# Mutating a minibinder against a PFL domain-containing protein

The target is a PFL domain-containing protein, and the sequence used here may be just one domain of it. The binder is an 89-residue minibinder. None of these designs has been made or assayed, so every structure and binding effect is a prediction.

Target sequence: MIPDKLIDDLERIGVYVIDVFDDYVEVSAESNEHLEYYPPFQNDPYVSRELQDLMDDYDCYLEWYNAGIAHITLDY

Starting binder: GPYVSYQLTASPNGKLIVLSAAGVPRPDADPEEMPPEVPLHVIVRNDDGSVDREYPPIEVPITSPEEAREQVREVAREALRRVKAELRQ

A model of the two together, with the target as the first chain:
Amino acid sequence: MIPDKLIDDLERIGVYVIDVFDDYVEVSAESNEHLEYYPPFQNDPYVSRELQDLMDDYDCYLEWYNAGIAHITLDY
Amino acid sequence: GPYVSYQLTASPNGKLIVLSAAGVPRPDADPEEMPPEVPLHVIVRNDDGSVDREYPPIEVPITSPEEAREQVREVAREALRRVKAELRQ
């Protein structure tokens, strides 16, 4: 189950939550400073330090659905 | 095209684990034209973006276009668990 606090923390740092499922949160990668699928400065997608730290706190990982949508999934 | 990318990112203990596959068949791809395996690349990056570790690619067997993403995802999740265990002290 996705903790309510994770959703609150994602929204607090400016990650837009599209939907919540049993095991993952669907988030927008558009118009935010935390996610970029095609960053100009590296060959793999960008995830901000702030979001990385949050994902580490909750022991979750990020899967890209497409360039505008990602899933934050519990790693259990 | 008939192929998509799969990407998984995790951030244990200030490291960045990136698992990626570029040639995953779409569910509507022609089964006769899909490859039997998809390479999954695994790297670990440091805070400064430099590569900490590179692993040999994992060849993921693919049985059908409809199952391909989930087959890659299962191998990626297992690889993630192994890399996280190696990074633990």
């Amino acid at each position: 189950m996705i903790p309510d606090k994770l959703i609150d923390d994602l929204e607090r740092i400016g990650v837009y939550v599209i939907d919540v499922f049993d095991d993952y949160v669907e988030v927008s990668a558009e118009s935010n400073e935390h996610l970029e699928y095609y960053p100009p400065f590296q060959n793999d997608p960008y995830v901000s330090r702030e979001l990385q730290d949050l994902m580490d706190d909750y022991d979750c990982y990020l899967e890209w659905y497409n360039a505008g949508i990602a899933h934050i999934t519990l790693d259990y | 095209g008939p192929y998509v990318s799969y990407q998984l990112t995790a951030s244990p203990n200030g490291k960045l684990i990136v698992l990626s596959a570029a040639g995953v068949p779409r569910p509507d791809a022609d089964p006769e034209e899909m490859p039997p395996e998809v390479p999954l690349h695994v790297i670990v990056r440091n805070d400064d973006g430099s590569v900490d570790r590179e692993y040999p690619p994992i060849e993921v067997p693919i049985t059908s276009p409809e199952e391909a993403r989930e087959q890659v995802r299962e191998v990626a999740r297992e690889a993630l668990r192994r890399v996280k265990a190696e990074l633990r002290q």

The site centers on a target strand running from Cys60 to Trp64. Nearby are a helix carrying Arg49, Gln52 and Asp56, and loops carrying Tyr37, Asp44, Pro45, Asp59 and Asp75. The binder's first strand pairs with the target strand through backbone hydrogen bonds, while its helix lies over target Tyr61 and Glu63.

Each candidate is one mutation of the incumbent, the best design so far, and is compared with it.

## p.Val18Arg

The mutation p.Val18Arg, in the binder's second strand, is predicted to bind far better. Valine only grazes target Asp44, whereas arginine packs against it and forms a salt bridge. Binder Thr9 also gains packing on target Val47, and binder Ser11 a hydrogen bond to target Gln52. Reaching the Asp44 loop probably helps seat the binder. This candidate becomes the incumbent.

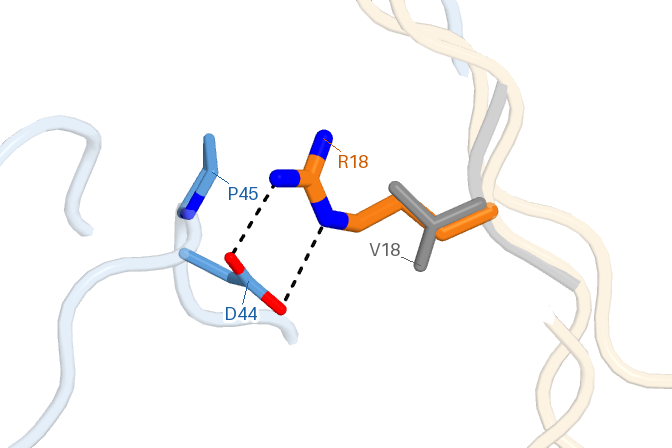
Close-up of p.Val18Arg with target Asp44 and Pro45, showing the old side chain in gray, the new in orange and target residues in blue. Each close-up shows one of several predicted models, with close polar atoms joined by dashes; the description keeps to bonds found in a majority of the models.

## p.Ser11Asn

In the first strand, p.Ser11Asn is strongly disfavored by the calculation. Asparagine packs against target Gln52 and hydrogen-bonds to it, just as serine does, so the contacts do not explain the drop. Extra bulk near the backbone may fit poorly. Ser11 stays.

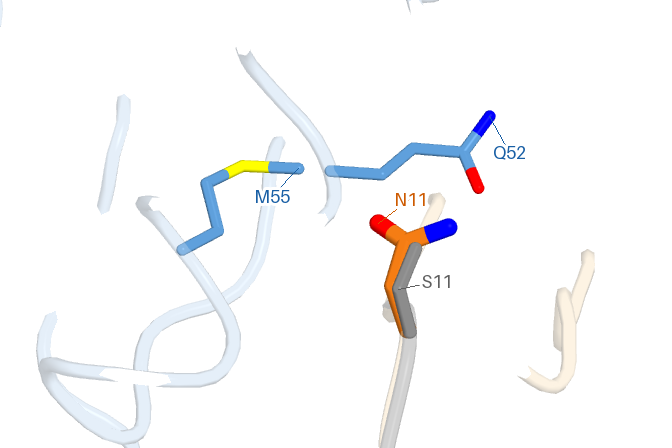
Close-up of p.Ser11Asn with target Gln52 and Met55.

## p.Ser11Arg

With p.Ser11Arg, predicted binding is about the same. Arginine keeps serine's contacts with target Gln52 and adds a salt bridge to target Asp53, but also packs against the like-charged target Arg49. Attraction and repulsion may cancel. The incumbent stands.

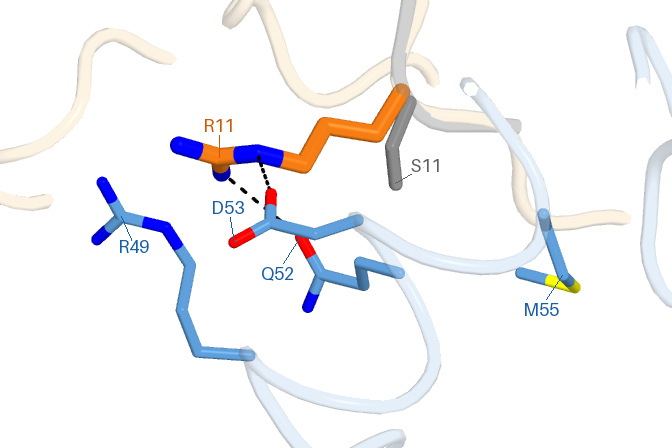
Close-up of p.Ser11Arg with target Arg49, Gln52, Asp53 and Met55.

## p.Tyr6Ala

The first-strand candidate p.Tyr6Ala is expected to be a much weaker binder. Tyrosine packs on target Glu63 and hydrogen-bonds to it, while alanine merely brushes Leu62 and Glu63. Binder Gln7 loses its backbone hydrogen bond with target Trp64 and its packing on Tyr37, and binder Leu8 comes off Glu63, though binder Arg69 gains a salt bridge there. The tyrosine appears to secure this end of the strand pairing, and it is kept.

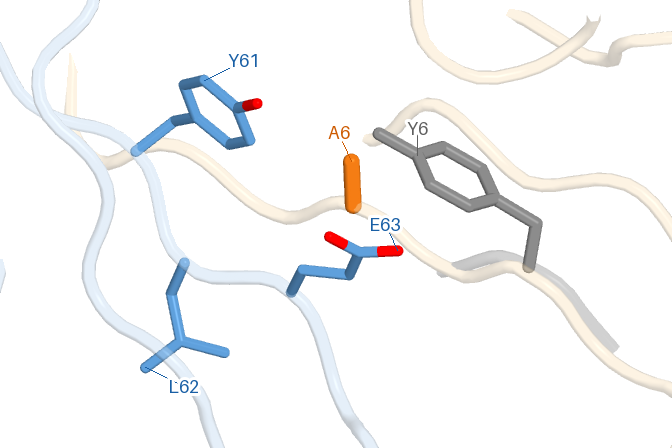
Close-up of p.Tyr6Ala with target Tyr61, Leu62 and Glu63, the old binder overlaid on the new pose.

## p.Ser11Asp

The mutation p.Ser11Asp is predicted to be highly damaging. Aspartate still packs on target Gln52 but lacks serine's hydrogen bond. Despite gains near target Tyr37 and Asp44, binder Thr9, Asn13 and Asp47 lose their respective contacts with target Val47, Asp56 and Arg49. A short, branched acid may sit badly against a helix already bearing Asp53 and Asp56. Serine remains.

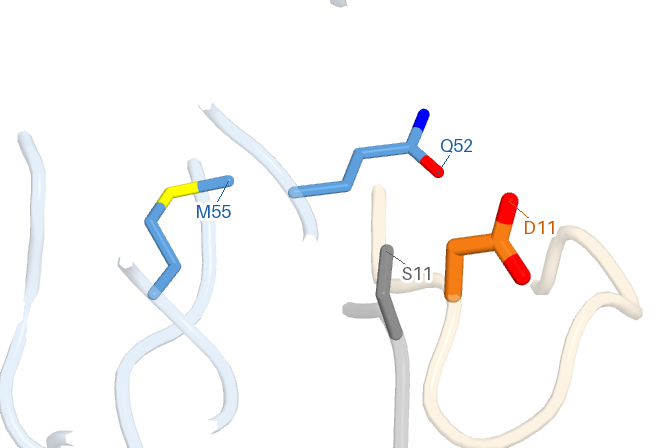
Close-up of p.Ser11Asp with target Gln52 and Met55.

## p.Ser11Lys

The calculation is roughly indifferent to p.Ser11Lys. Like arginine, lysine preserves the target Gln52 contacts and forms a salt bridge with Asp53 while approaching the positive Arg49. Elsewhere, binder Gly14 gains a backbone hydrogen bond to target Asp56, but binder Arg45 loses its salt bridge with target Asp44. These trades seem to balance, and the incumbent is unchanged.

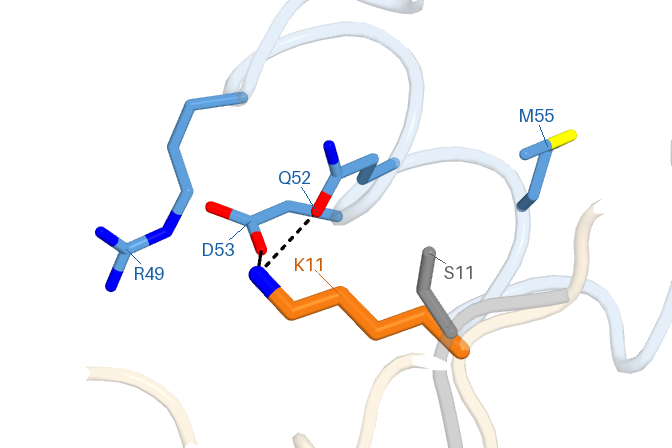
Close-up of p.Ser11Lys with target Arg49, Gln52, Asp53 and Met55.

## p.Ser5Ile

In the loop before the first strand, p.Ser5Ile is expected to reduce affinity. Both side chains make only glancing contact with target Tyr37, and binder Gln7 now loses its packing on that ring. Isoleucine may disturb its neighbor without burying its own hydrophobic surface. It is not adopted.

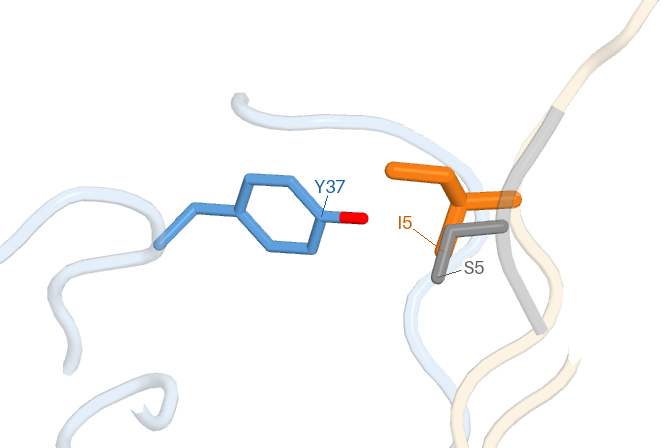
Close-up of p.Ser5Ile with target Tyr37.

## p.Arg18Tyr

The mutation p.Arg18Tyr is predicted to be tolerated, with little change. Tyrosine gives up the salt bridge to target Asp44, but packs on Asp44 and Pro45 and hydrogen-bonds to the Pro45 backbone. This suggests that reaching the loop with a polar tip matters more than charge itself. Arg18 is retained.

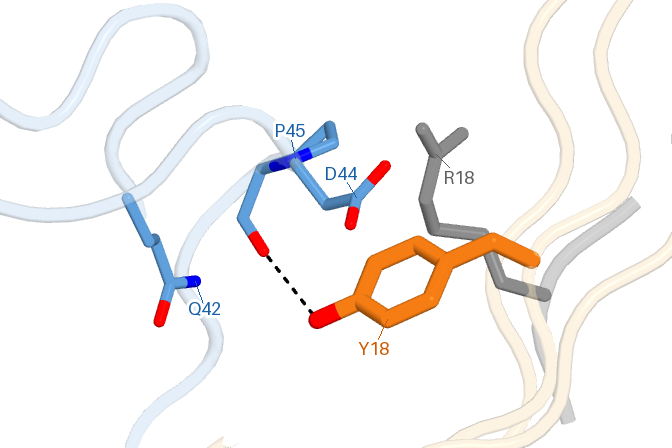
Close-up of p.Arg18Tyr with target Gln42, Asp44 and Pro45.

## p.Ser11Thr

The candidate p.Ser11Thr is predicted to bind far worse. Threonine still packs on target Gln52, but its hydrogen bond goes to that residue's backbone. Like asparagine and aspartate, it branches close to the main chain, which may crowd a spot that slender arginine and lysine can thread out of. The incumbent holds.

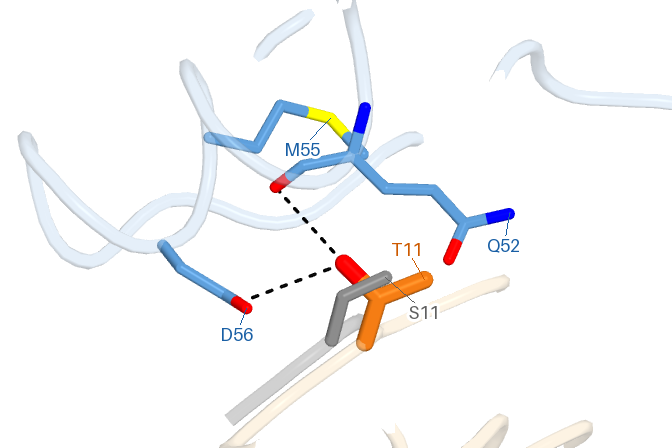
Close-up of p.Ser11Thr with target Gln52, Met55 and Asp56.

## p.Ser11Ala

The mutation p.Ser11Ala is favored by the calculation. Alanine keeps the packing on target Gln52 and drops the hydrogen bond, which therefore looks dispensable. A methyl group plausibly fits a tight space without the cost of stripping water from a hydroxyl. The new incumbent carries Ala11 and Arg18.

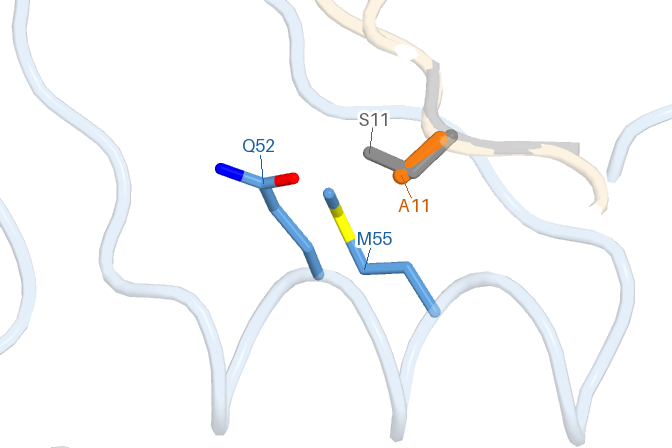
Close-up of p.Ser11Ala with target Gln52 and Met55.

## p.Leu8Phe

In the middle of the first strand, p.Leu8Phe is expected to reduce affinity sharply. Phenylalanine packs on target Tyr61 and Glu63 as leucine does, but its neighbors suffer. Binder Tyr6 loses its hold on Glu63, and binder Arg77 its hydrogen bond to Tyr61, although binder Arg69 gains a salt bridge with Glu63. The rigid ring probably pushes surrounding side chains aside. Leu8 stays.

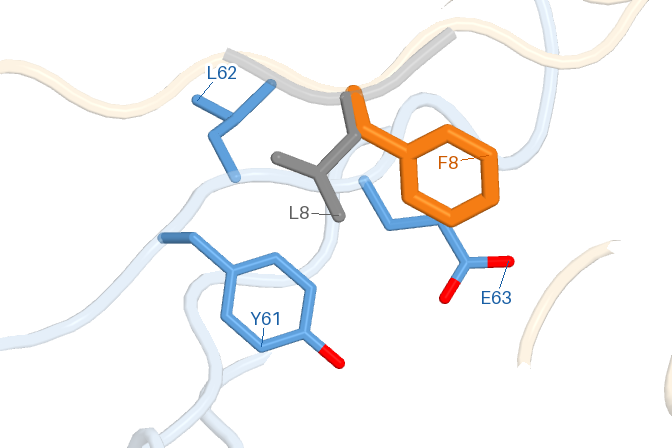
Close-up of p.Leu8Phe with target Tyr61, Leu62 and Glu63.

## p.Pro12Leu

At the end of the first strand, p.Pro12Leu is predicted to be advantageous. Leucine, like proline, scarcely meets target Asp56, so direct contact does not account for the gain. Binder Arg88, however, forms a new salt bridge with target Asp59, hinting at an indirect effect on how the helix sits. Leu12 joins the incumbent.

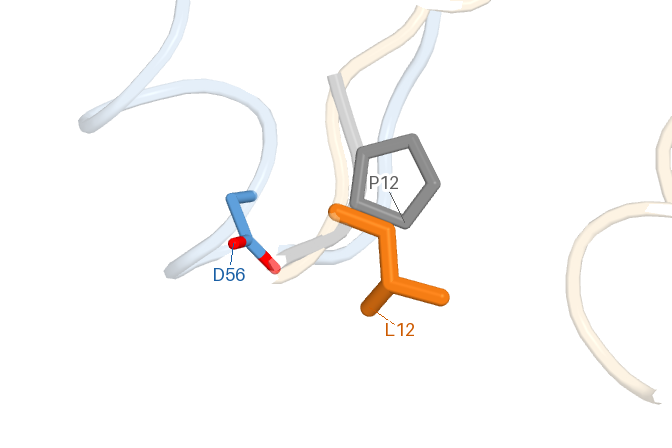
Close-up of p.Pro12Leu with target Asp56.

## p.Arg73Ala

In the binder's helix, p.Arg73Ala leaves predicted affinity about level. Arginine hydrogen-bonds to target Tyr61 and has both packing and a salt bridge with Glu63, which alanine hardly reaches. Binder Arg77, one turn along, picks up a salt bridge to Glu63 and may compensate. The incumbent keeps Arg73.

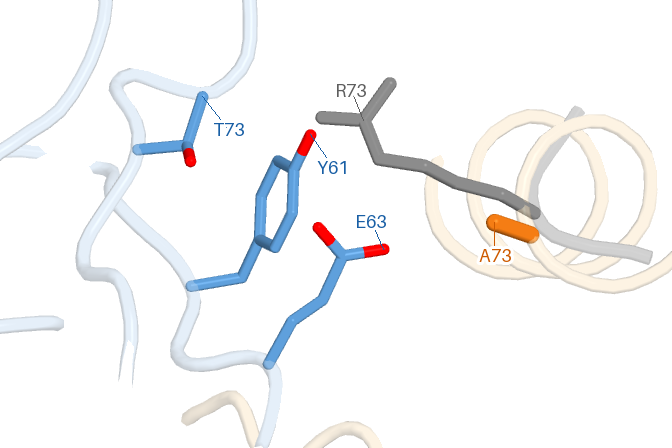
Close-up of p.Arg73Ala with target Tyr61, Glu63 and Thr73.

## p.Arg77Lys

The helix mutation p.Arg77Lys is neither favored nor disfavored by the calculation. Arginine packs on target Tyr61 and hydrogen-bonds to it, whereas lysine only skims it. Those contacts seem to contribute little, perhaps because other binder residues already cover the ring. Arg77 remains.

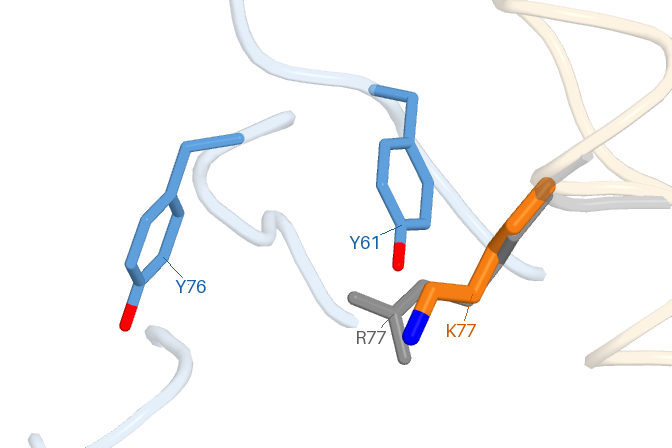
Close-up of p.Arg77Lys with target Tyr61 and Tyr76.

## p.Leu8Met

The candidate p.Leu8Met is expected to bind about as well as the incumbent. Methionine reproduces leucine's packing on target Tyr61 and Glu63 without costing its neighbors any contacts. Its flexible chain can probably adapt where phenylalanine's ring cannot. Leucine is kept.

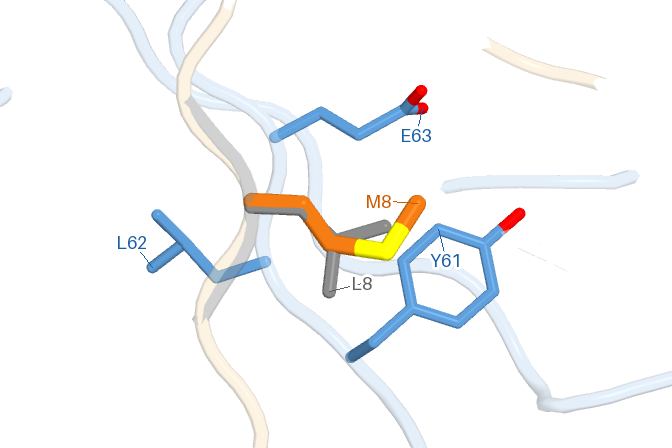
Close-up of p.Leu8Met with target Tyr61, Leu62 and Glu63.

## p.Leu12Tyr

The mutation p.Leu12Tyr is predicted to bind worse. Tyrosine brushes target Asp59 as well as Asp56, and binder Arg88 loses its salt bridge to Asp59. That bridge appears with leucine but with neither proline nor tyrosine, so it may underlie leucine's advantage. Leu12 stays.

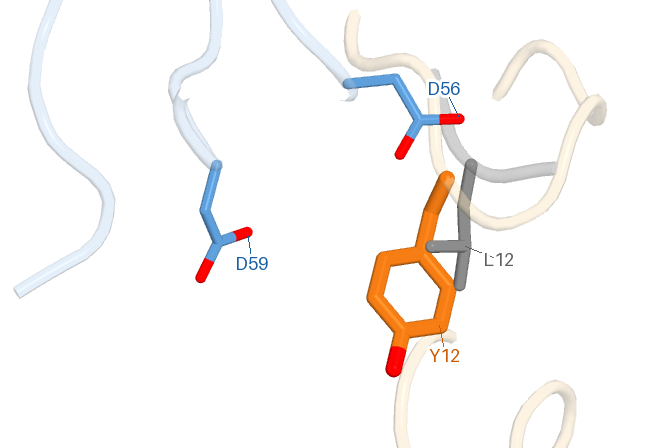
Close-up of p.Leu12Tyr with target Asp56 and Asp59.

## The final design

The best design combines p.Val18Arg, p.Ser11Ala and p.Pro12Leu. It is predicted to bind far better than the start, and its interface is modelled with confidence.

Final binder: GPYVSYQLTAALNGKLIRLSAAGVPRPDADPEEMPPEVPLHVIVRNDDGSVDREYPPIEVPITSPEEAREQVREVAREALRRVKAELRQ

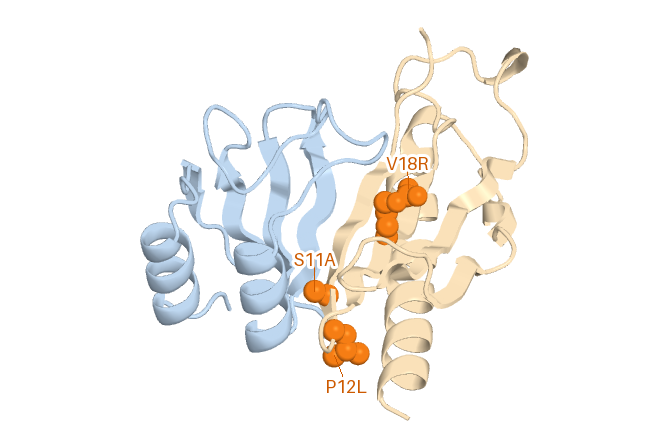
The whole final complex, with the target in pale blue, the binder in pale orange and side chains that differ from the start as orange spheres.

## What this target wants from a binder

The predictions favor an intact strand pairing, with binder Gln7 and Thr9 bonded to the backbone of target Trp64 and Leu62. Binder Tyr6 supports it by packing on and hydrogen-bonding to target Glu63. Position 8 suits leucine or methionine against target Tyr61 and Glu63.

Around this core, the calculation favors alanine at binder position 11, facing target Gln52, and a long, polar-tipped arginine or tyrosine at 18 to reach target Asp44. It prefers leucine at 12, which accompanies the salt bridge from binder Arg88 to target Asp59. Binder Arg73 and Arg77 each look replaceable, though they were only changed one at a time.

The predictions argue against trimming binder Tyr6 to alanine, and against isoleucine at 5, phenylalanine at 8, tyrosine at 12, and asparagine, aspartate or threonine at 11.